# Antibody recognition of benzylsuccinate synthase activating enzyme

The target is a bacterial benzylsuccinate synthase activating enzyme, or possibly one domain of it.

Target sequence: MGKGFNLKISKNRCKGCGLCIEVCPQKTLKLSTMFNESGYHFVEISEDNCKGCKRCTIICPDTAIEIFLEEDVKHVDIKNETSK

The site includes a loop from Lys15 to Gly18, a helix bearing Leu19 and the acidic Glu22, and a second helical region where basic Lys54 and Arg55 lie beside hydrophobic Ile58 and Ile59.

The binder is an antibody Fv, its heavy chain (HC) and light chain (LC) each numbered sequentially.

Starting sequence: VH: DVQLQESGPSLVKPSQTLSLTCSVTGDSVSSKVWSWIRKFPGNRLEYMGYVDLNGGTNYNPSLKSRISITRDTSKNQYYLDLNSVTTEDTATYYCANGILEYWGQGTLVTVSA VL: DIVLTQSPATLSVTPGNSVSLSCRASQSTDFGIHWYQQKSHESPRLLIKAASTLNSGIPSRFSGSGSGTDFTLSINSVETEDFGMYFCQQSSPGHYTFGGGTKLEIK

Predicted starting complex, target first:
């Protein structure tokens, strides 16, 4: 298990604009070929290489991306971070 | 290497629609967010809007009633239409990617009777 | 809209000297600001991303600093090719806005 950062994508909030893909220096994200409930291709994680810069979370016009430090989550994984 | 090139008329009459094309080479127009920006006489820059990977758009509110940004993936081009222009729309128009890292050369459009 | 105020409007410098250009935002920005250079008859060139990150291919004499609402572009030992216009830009929150520019000219 590597130490680092995890991204969580709220697929049904995402309208798949692609700004987060473009802003990511690690190219962590890609556009899915699948559609969400609103009929958009949503963004999904393509590589396990996130360095935690938060650019994707900040740029998202739909507030669809959350970032977590893996070390913080590892010790308290009984909570569902998506419920926040 | 990604290259962007604006094309279209250099002179447009008031009340007409300004229509510009951005030709993209070295990347697919469907793989990025693509922007239009303009620079007025006197060096003021204005972001106009973008078209996104799902074909959605986001426009500067000051232009929202007059602007349309579209794309044609088969030609690898995207477009700006600005309706009902006035002399105040005289500017150099640039195409760019969504985070403004790559810019075209710009094209001067003069709006004059 | 977030207003970006650049100062000074014009800055005259002898090549070899160092300069600092100011950009002040009307409210805090989520990425800080980005800096662009535009020489006569050229398109804008991205220099600095997110207040302080040097863009690929940009000489190390350029650097950015600042946070909150106050940002600075520094050019250490100005070279003759550095003369031109400099713009700051913010990309969040809201739609992108640009500063009014600083003209860097030879003294």
């Amino acid at each position: 298990m590597g130490k680092g950062f995890n991204l969580k994508i709220s697929k049904n909030r995402c309208k798949g604009c692609g700004l987060c893909i473009e802003v990511c220096p690690q190219k962590t994200l890609k556009l899915s070929t699948m559609f969400n409930e609103s009929g958009y291709h949503f963004v999904e994680i393509s590589e396990d290489n996130c360095k935690g810069c938060k650019r994707c979370t900040i740029i998202c016009p739909d507030t669809a991306i959350e970032i977590f430090l893996e070390e913080d989550v590892k010790h308290v994984d009984i909570k569902n971070e998506t419920s926040k | 290497d990604v290259q962007l090139q604006e094309s279209g008329p250099s002179l447009v009459k008031p009340s007409q629609t300004l229509s510009l094309t951005c030709s993209v080479t070295g990347d697919s127009v469907s793989s990025k967010v693509w922007s239009w920006i303009r620079k007025f006489p006197g060096n003021r820059l204005e972001y106009m809007g973008y078209v996104d990977l799902n074909g959605g758009t986001n426009y500067n509110p000051s232009l929202k009633s007059r602007i349309s940004i579209t794309r044609d993936t088969s030609k690898n081009q995207y477009y700006l239409d600005l309706n009902s222009v006035t002399t105040e729309d005289t500017a150099t128009y640039y195409c760019a990617n969504g985070i403004l890292e790559y810019w075209g050369q710009g094209t001067l459009v003069t709006v004059s009777a | 809209d977030i207003v970006l105020t650049q100062s000074p409007a014009t800055l005259s410098v002898t090549p070899g000297n160092s300069v600092s250009l100011s950009c002040r935002a009307s409210q805090s920005t989520d990425f800080g600001i980005h800096w662009y250079q535009q020489k006569s008859h050229e398109s804008p060139r991205l220099l600095i991303k997110a207040a302080s990150t040097l863009n690929s291919g940009i000489p190390s004499r350029f650097s950015g600093s600042g946070s909150g609402t106050d940002f600075t572009l520094s050019i250490n030992s100005v070279e003759t090719e550095d003369f031109g216009m400099y713009f700051c830009q913010q990309s969040s929150p809201g739609h992108y806005t640009f500063g009014g520019g600083t003209k860097l000219e030879i003294k």

Initially, the HC covers the loop and first helix, while the LC rests on the second. All structures here are computed rather than measured, as is every verdict on whether a substitution strengthens, weakens or maintains binding. Each mutant is compared with the parent sequence, meaning the best design so far.

## 1. HC position 33

Changing HC valine 33 to alanine is predicted to be harmful. The valine lies against target Gly18, Leu19 and Glu22, and its backbone hydrogen-bonds to Glu22. The mutant has no reliable pose, perhaps because a methyl group fills too little of this space.

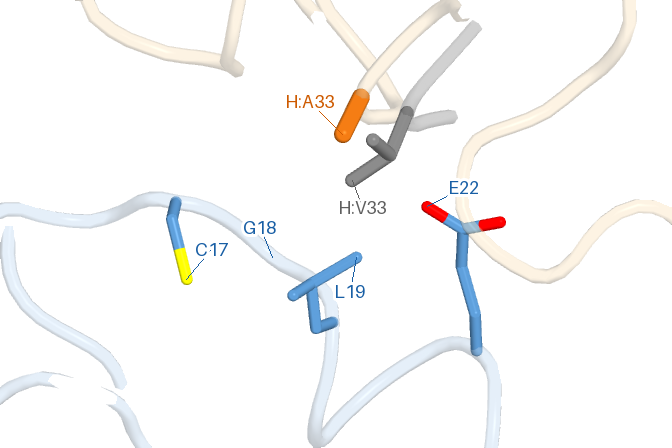
HC valine 33 to alanine near target Gly18, Leu19 and Glu22, with the old side chain gray, the new orange and the target blue. Here and below, any dashes link polar atoms that lie close in one sampled model; the text follows the consensus of the predictions, so the two can differ.

## 2. HC position 52

HC aspartate 52 to tryptophan ranks far lower. The aspartate nestles against target Cys17, where an indole may be too bulky, although the mutant cannot be placed with confidence.

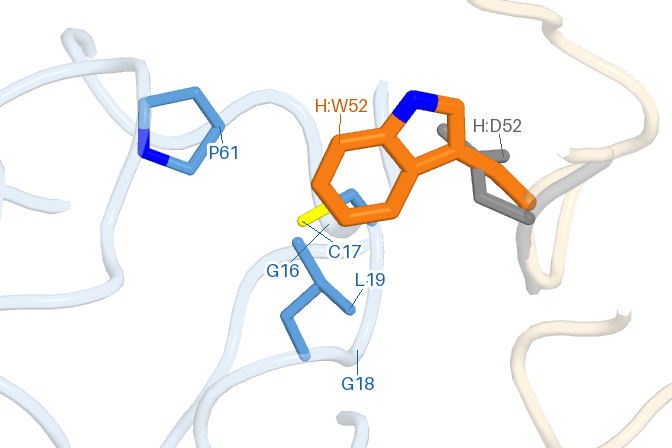
HC aspartate 52 to tryptophan, overlaid on the parent pose near target Gly16 to Leu19.

## 3. HC position 33

HC valine 33 to isoleucine comes out behind in the prediction. Isoleucine is also branched and hydrophobic, yet the binding geometry becomes uncertain. The fit against target Gly18 and Leu19 may leave no room for an extra carbon.

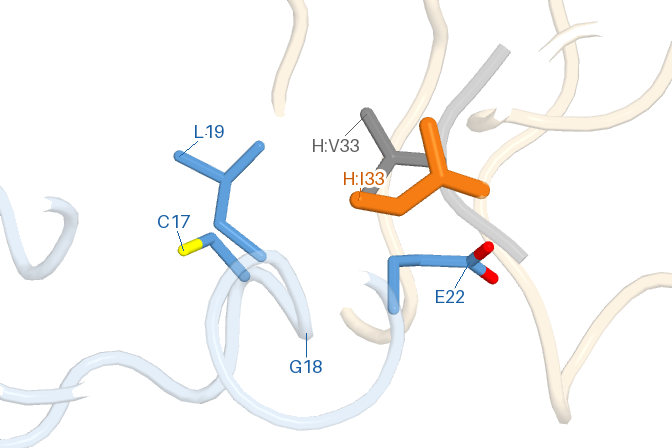
HC valine 33 to isoleucine beside target Gly18, Leu19 and Glu22.

## 4. LC position 31

LC phenylalanine 31 to lysine ranks higher and enters the parent sequence. The ring lies across target Arg55, Ile58 and Ile59, whereas lysine only grazes Ile58. However, LC Ala50 now meets target Arg55, and LC Thr53 hydrogen-bonds to it. Removing the ring plausibly lets these neighbors reach the arginine.

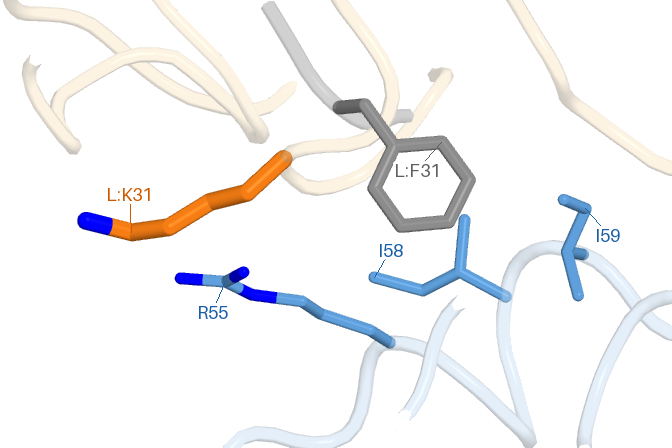
LC phenylalanine 31 to lysine with target Arg55, Ile58 and Ile59.

## 5. HC position 97

HC asparagine 97 to threonine ranks lower. The asparagine hydrogen-bonds to target Glu22, which the shorter threonine scarcely reaches. A new bond from the HC Ile99 backbone to that glutamate apparently does not compensate.

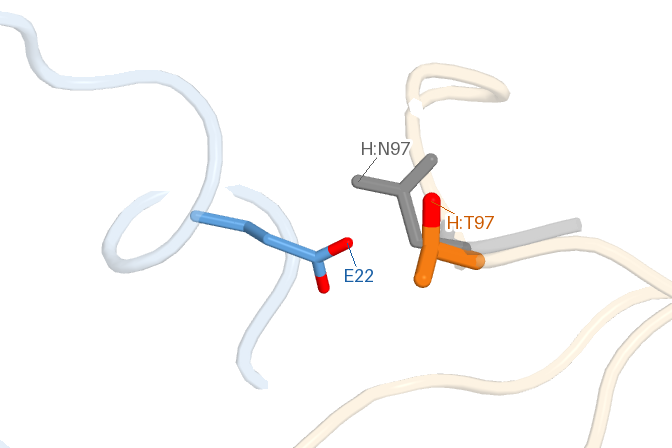
HC asparagine 97 to threonine beside target Glu22.

## 6. HC position 52 and LC position 91

Together, HC aspartate 52 to phenylalanine and LC serine 91 to asparagine are predicted to be very harmful. In the parent sequence, the aspartate touches target Cys17 and the serine brushes target Ile58 and Ile59. The mutant gives no dependable structure, and the substitutions' effects cannot be separated.

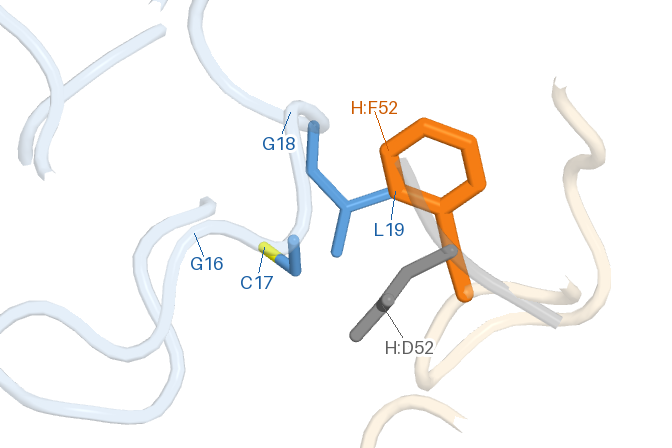
HC aspartate 52 to phenylalanine near target Gly16 to Leu19.

## 7. HC position 97

With HC asparagine 97 to glutamate, the design comes out behind in the prediction. A hydrogen bond to target Glu22 gives way to a nearby negative charge, which probably repels it. The HC Gly98 backbone also loses its bond to that residue, although HC Val33 gains contact with it.

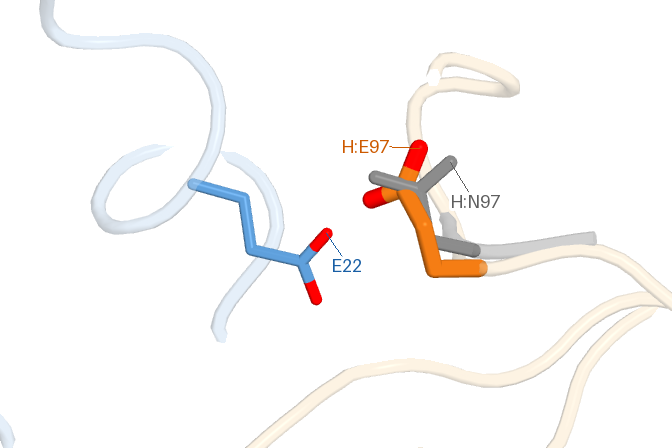
HC asparagine 97 to glutamate beside target Glu22.

## 8. LC position 93

LC proline 93 to tyrosine is predicted to be helpful and is carried forward. Proline only skims target Ile58 through Pro61. Tyrosine rests against target Thr63 and forms a backbone-to-backbone hydrogen bond with target Ile58. LC Gly94 pairs likewise with target Ile59, and LC Asp30 gains a salt bridge to target Lys54. Proline lacks an amide hydrogen and restricts loop shape, so the benefit may owe as much to the freed backbone as to the aromatic ring.

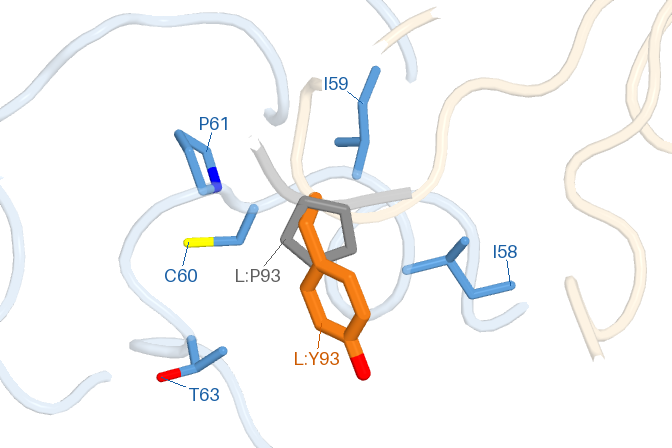
LC proline 93 to tyrosine with target Ile58 to Pro61 and Thr63.

## 9. HC positions 54 and 58

The mutant combining HC asparagine 54 to glutamate and HC asparagine 58 to methionine ranks far lower. HC Asn54 hydrogen-bonds to the target backbone at Lys15, Gly16 and His41 and touches target Tyr40. Glutamate, whose side chain cannot donate such bonds, merely rests against Gly16 and His41. Methionine loses a faint contact with target Pro61, and LC Tyr96 leaves target Ile59. The lost hydrogen bonds are a likely cause, though neither substitution is tested alone.

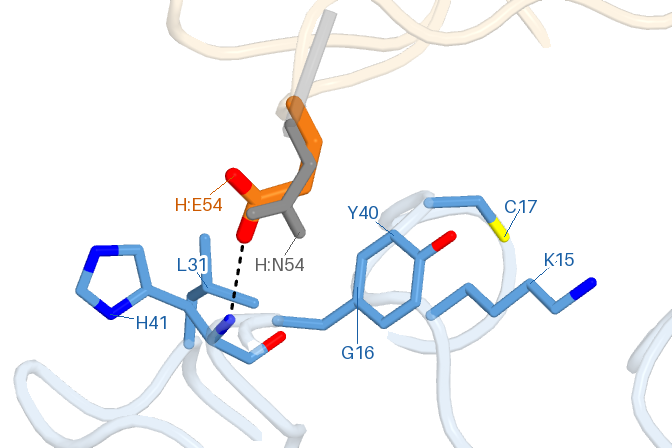
HC asparagine 54 to glutamate near target Lys15, Gly16, Tyr40 and His41.

## 10. HC position 52 and LC position 53

HC aspartate 52 to phenylalanine, paired with LC threonine 53 to glutamine, comes out far behind in the prediction. Glutamine keeps the hydrogen bond to target Arg55 and adds another to the backbone of target Cys53, but LC Lys49 now brings a like charge near the arginine. Phenylalanine still touches target Cys17, yet HC Leu53 loses its packing there, and HC Asn54 loses its contact with target Tyr40 and its bond to target His41. The ring may be displacing its own loop.

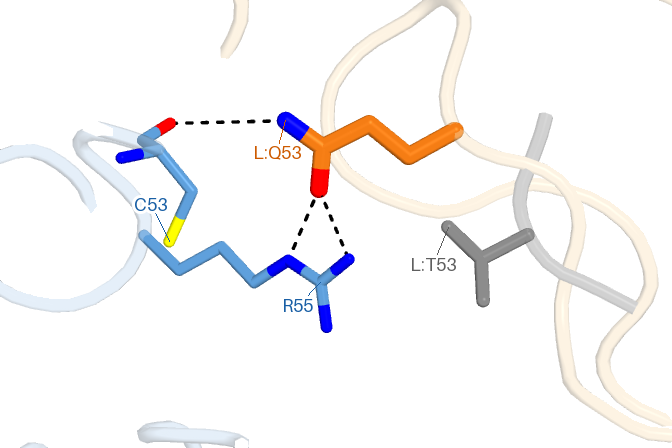
LC threonine 53 to glutamine with target Cys53 and Arg55.

## 11. HC position 52

HC aspartate 52 to asparagine is predicted to be very harmful. No trustworthy pose emerges, and the aspartate's contact with target Cys17 does not explain why. As the side chains are similar in size, the carboxylate itself may matter.

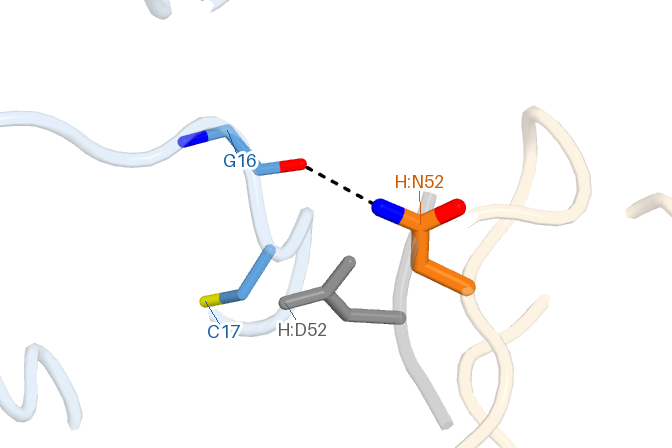
HC aspartate 52 to asparagine beside target Gly16 and Cys17.

## 12. HC position 98 and LC position 31

HC glycine 98 to histidine with LC lysine 31 to leucine ranks far lower. The glycine backbone bonds to target Glu22, while the lysine has only marginal contact with target Ile58. Crowding by histidine is plausible, but the pose is unresolved and either substitution could be responsible.

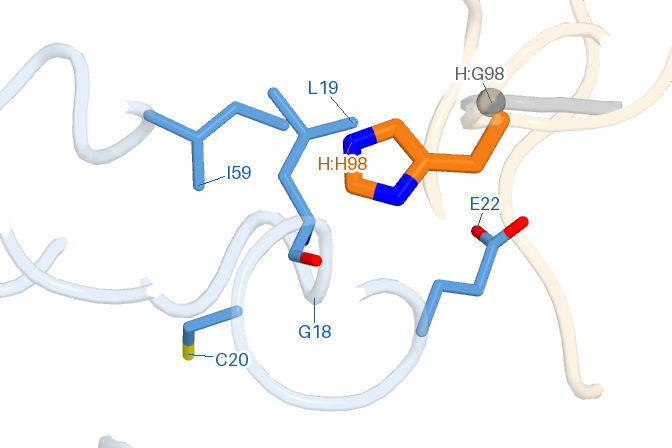
HC glycine 98 to histidine, overlaid on the parent pose near target Leu19, Glu22 and Ile59.

## 13. LC positions 30 and 32

Combining LC aspartate 30 to glycine with LC glycine 32 to glutamate is predicted to be very harmful. Position 32 goes from brushing target Ile58 to lying against it and forming a salt bridge with target Arg55. Position 30, however, gives up its bridge to target Lys54 and its contact with Ile58. LC Thr53, Ser91 and Tyr93 also lose interactions with target Arg55, Ile59 and Thr63, respectively. The new charge pair seems unable to offset such scattered losses.

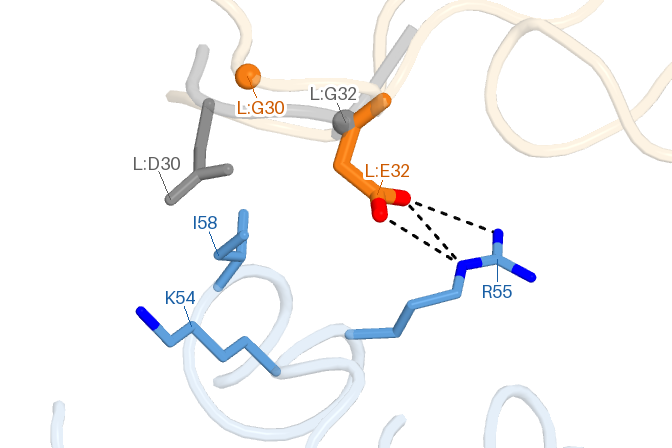
LC aspartate 30 to glycine and glycine 32 to glutamate with target Lys54, Arg55 and Ile58.

## 14. HC position 53

HC leucine 53 to glutamate comes out far behind in the prediction. Leucine sits against target Cys17, Gly18 and Leu31, its backbone bonded to that of Cys17. The mutant's placement is uncertain, but a charge is probably costly in this largely nonpolar spot.

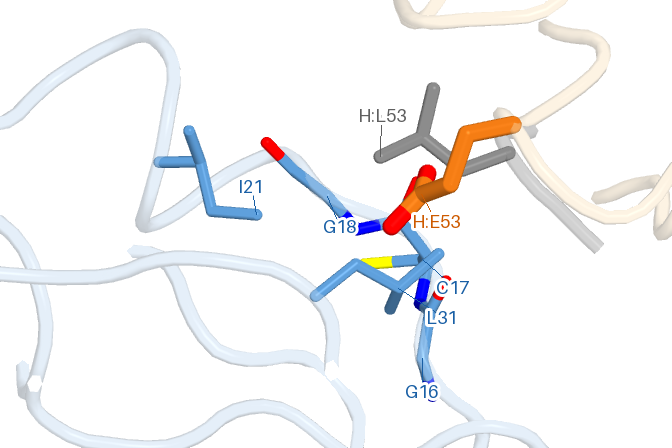
HC leucine 53 to glutamate, overlaid on the parent pose near target Cys17, Gly18 and Leu31.

## 15. LC position 30

LC aspartate 30 to leucine ranks lower. Leucine preserves contact with target Ile58 but cannot form the salt bridge to target Lys54, and LC Tyr96 loses contact with target Ile59. Charge appears more useful here than added hydrophobic surface.

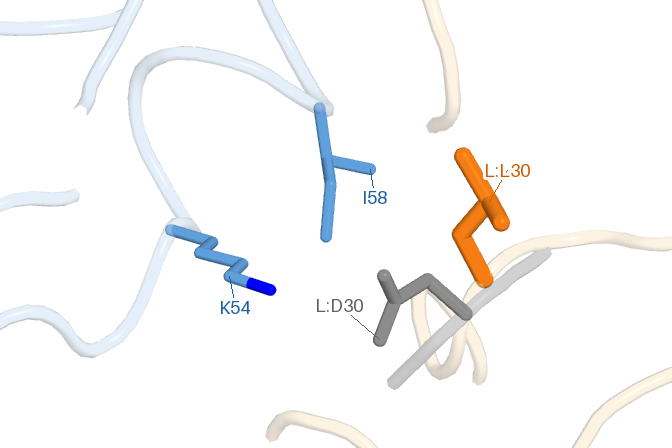
LC aspartate 30 to leucine beside target Lys54 and Ile58.

## 16. HC position 33

Changing HC valine 33 to asparagine is predicted to be very harmful. The mutant finds no convincing pose. A polar amide is presumably a poor replacement for hydrocarbon against target Gly18 and Leu19.

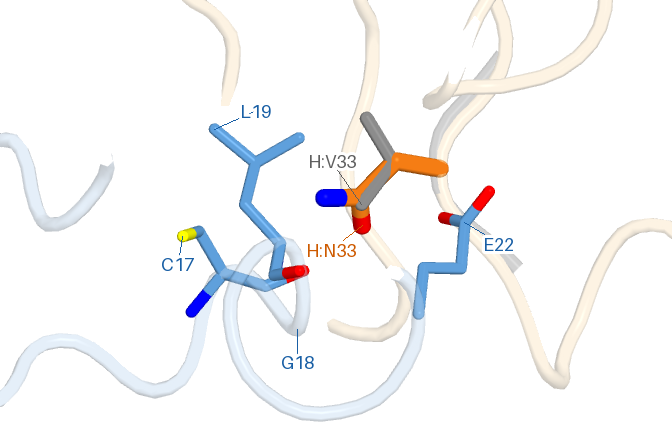
HC valine 33 to asparagine, overlaid on the parent pose near target Gly18, Leu19 and Glu22.

## 17. LC positions 53 and 92

LC threonine 53 to glutamate with LC serine 92 to leucine comes out ahead in the prediction, and both are kept. The hydrogen bond to target Arg55 becomes a salt bridge, while leucine settles against target Ile58, which serine hardly reaches. Each suits its partner chemically, so either or both may supply the gain.

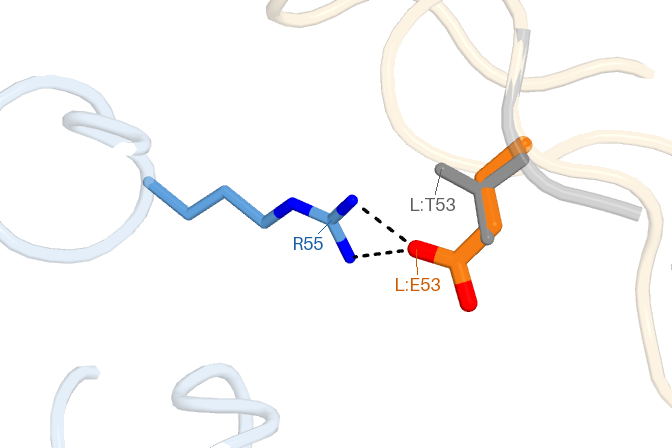
LC threonine 53 to glutamate beside target Arg55.

## What the target wants from a binder

Mutant 17 is the best design and ranks far higher than the start in predicted binding. It carries LC phenylalanine 31 to lysine, threonine 53 to glutamate, serine 92 to leucine and proline 93 to tyrosine, with the HC unchanged.

Final sequence: VH: DVQLQESGPSLVKPSQTLSLTCSVTGDSVSSKVWSWIRKFPGNRLEYMGYVDLNGGTNYNPSLKSRISITRDTSKNQYYLDLNSVTTEDTATYYCANGILEYWGQGTLVTVSA VL: DIVLTQSPATLSVTPGNSVSLSCRASQSTDKGIHWYQQKSHESPRLLIKAASELNSGIPSRFSGSGSGTDFTLSINSVETEDFGMYFCQQSLYGHYTFGGGTKLEIK

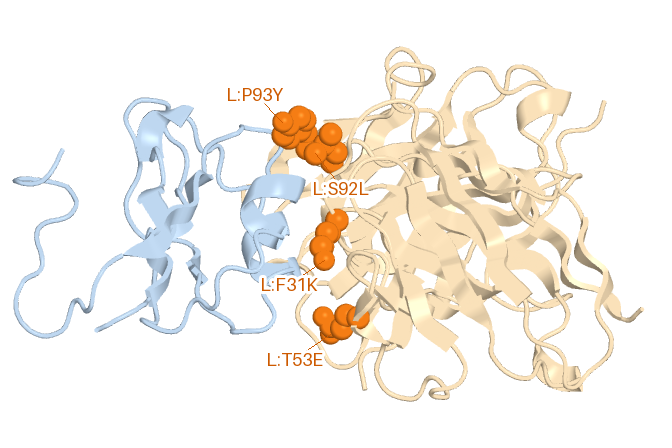
The final complex, with the target pale blue, the binder pale orange and the substituted side chains as orange spheres.

Around target Cys17, the predictions favor a close fit: valine at HC 33, aspartate at HC 52, nonpolar leucine at HC 53 and probably a hydrogen-bonding amide at HC 54. For target Glu22, they favor neutral donors, supplied by HC Asn97 and the backbones of HC Val33 and Gly98.

On the other side, they favor acids at LC 30 and probably LC 53, facing target Lys54 and Arg55. They also favor an LC loop whose backbone at 93 and 94 pairs with target Ile58 and Ile59, with tyrosine at 93 and perhaps leucine at 92 adding packing.

The predictions argue against resizing HC Val33 or making it polar, replacing HC Asp52, placing acids at HC 53 or 97, and retaining phenylalanine at LC 31 or proline at LC 93.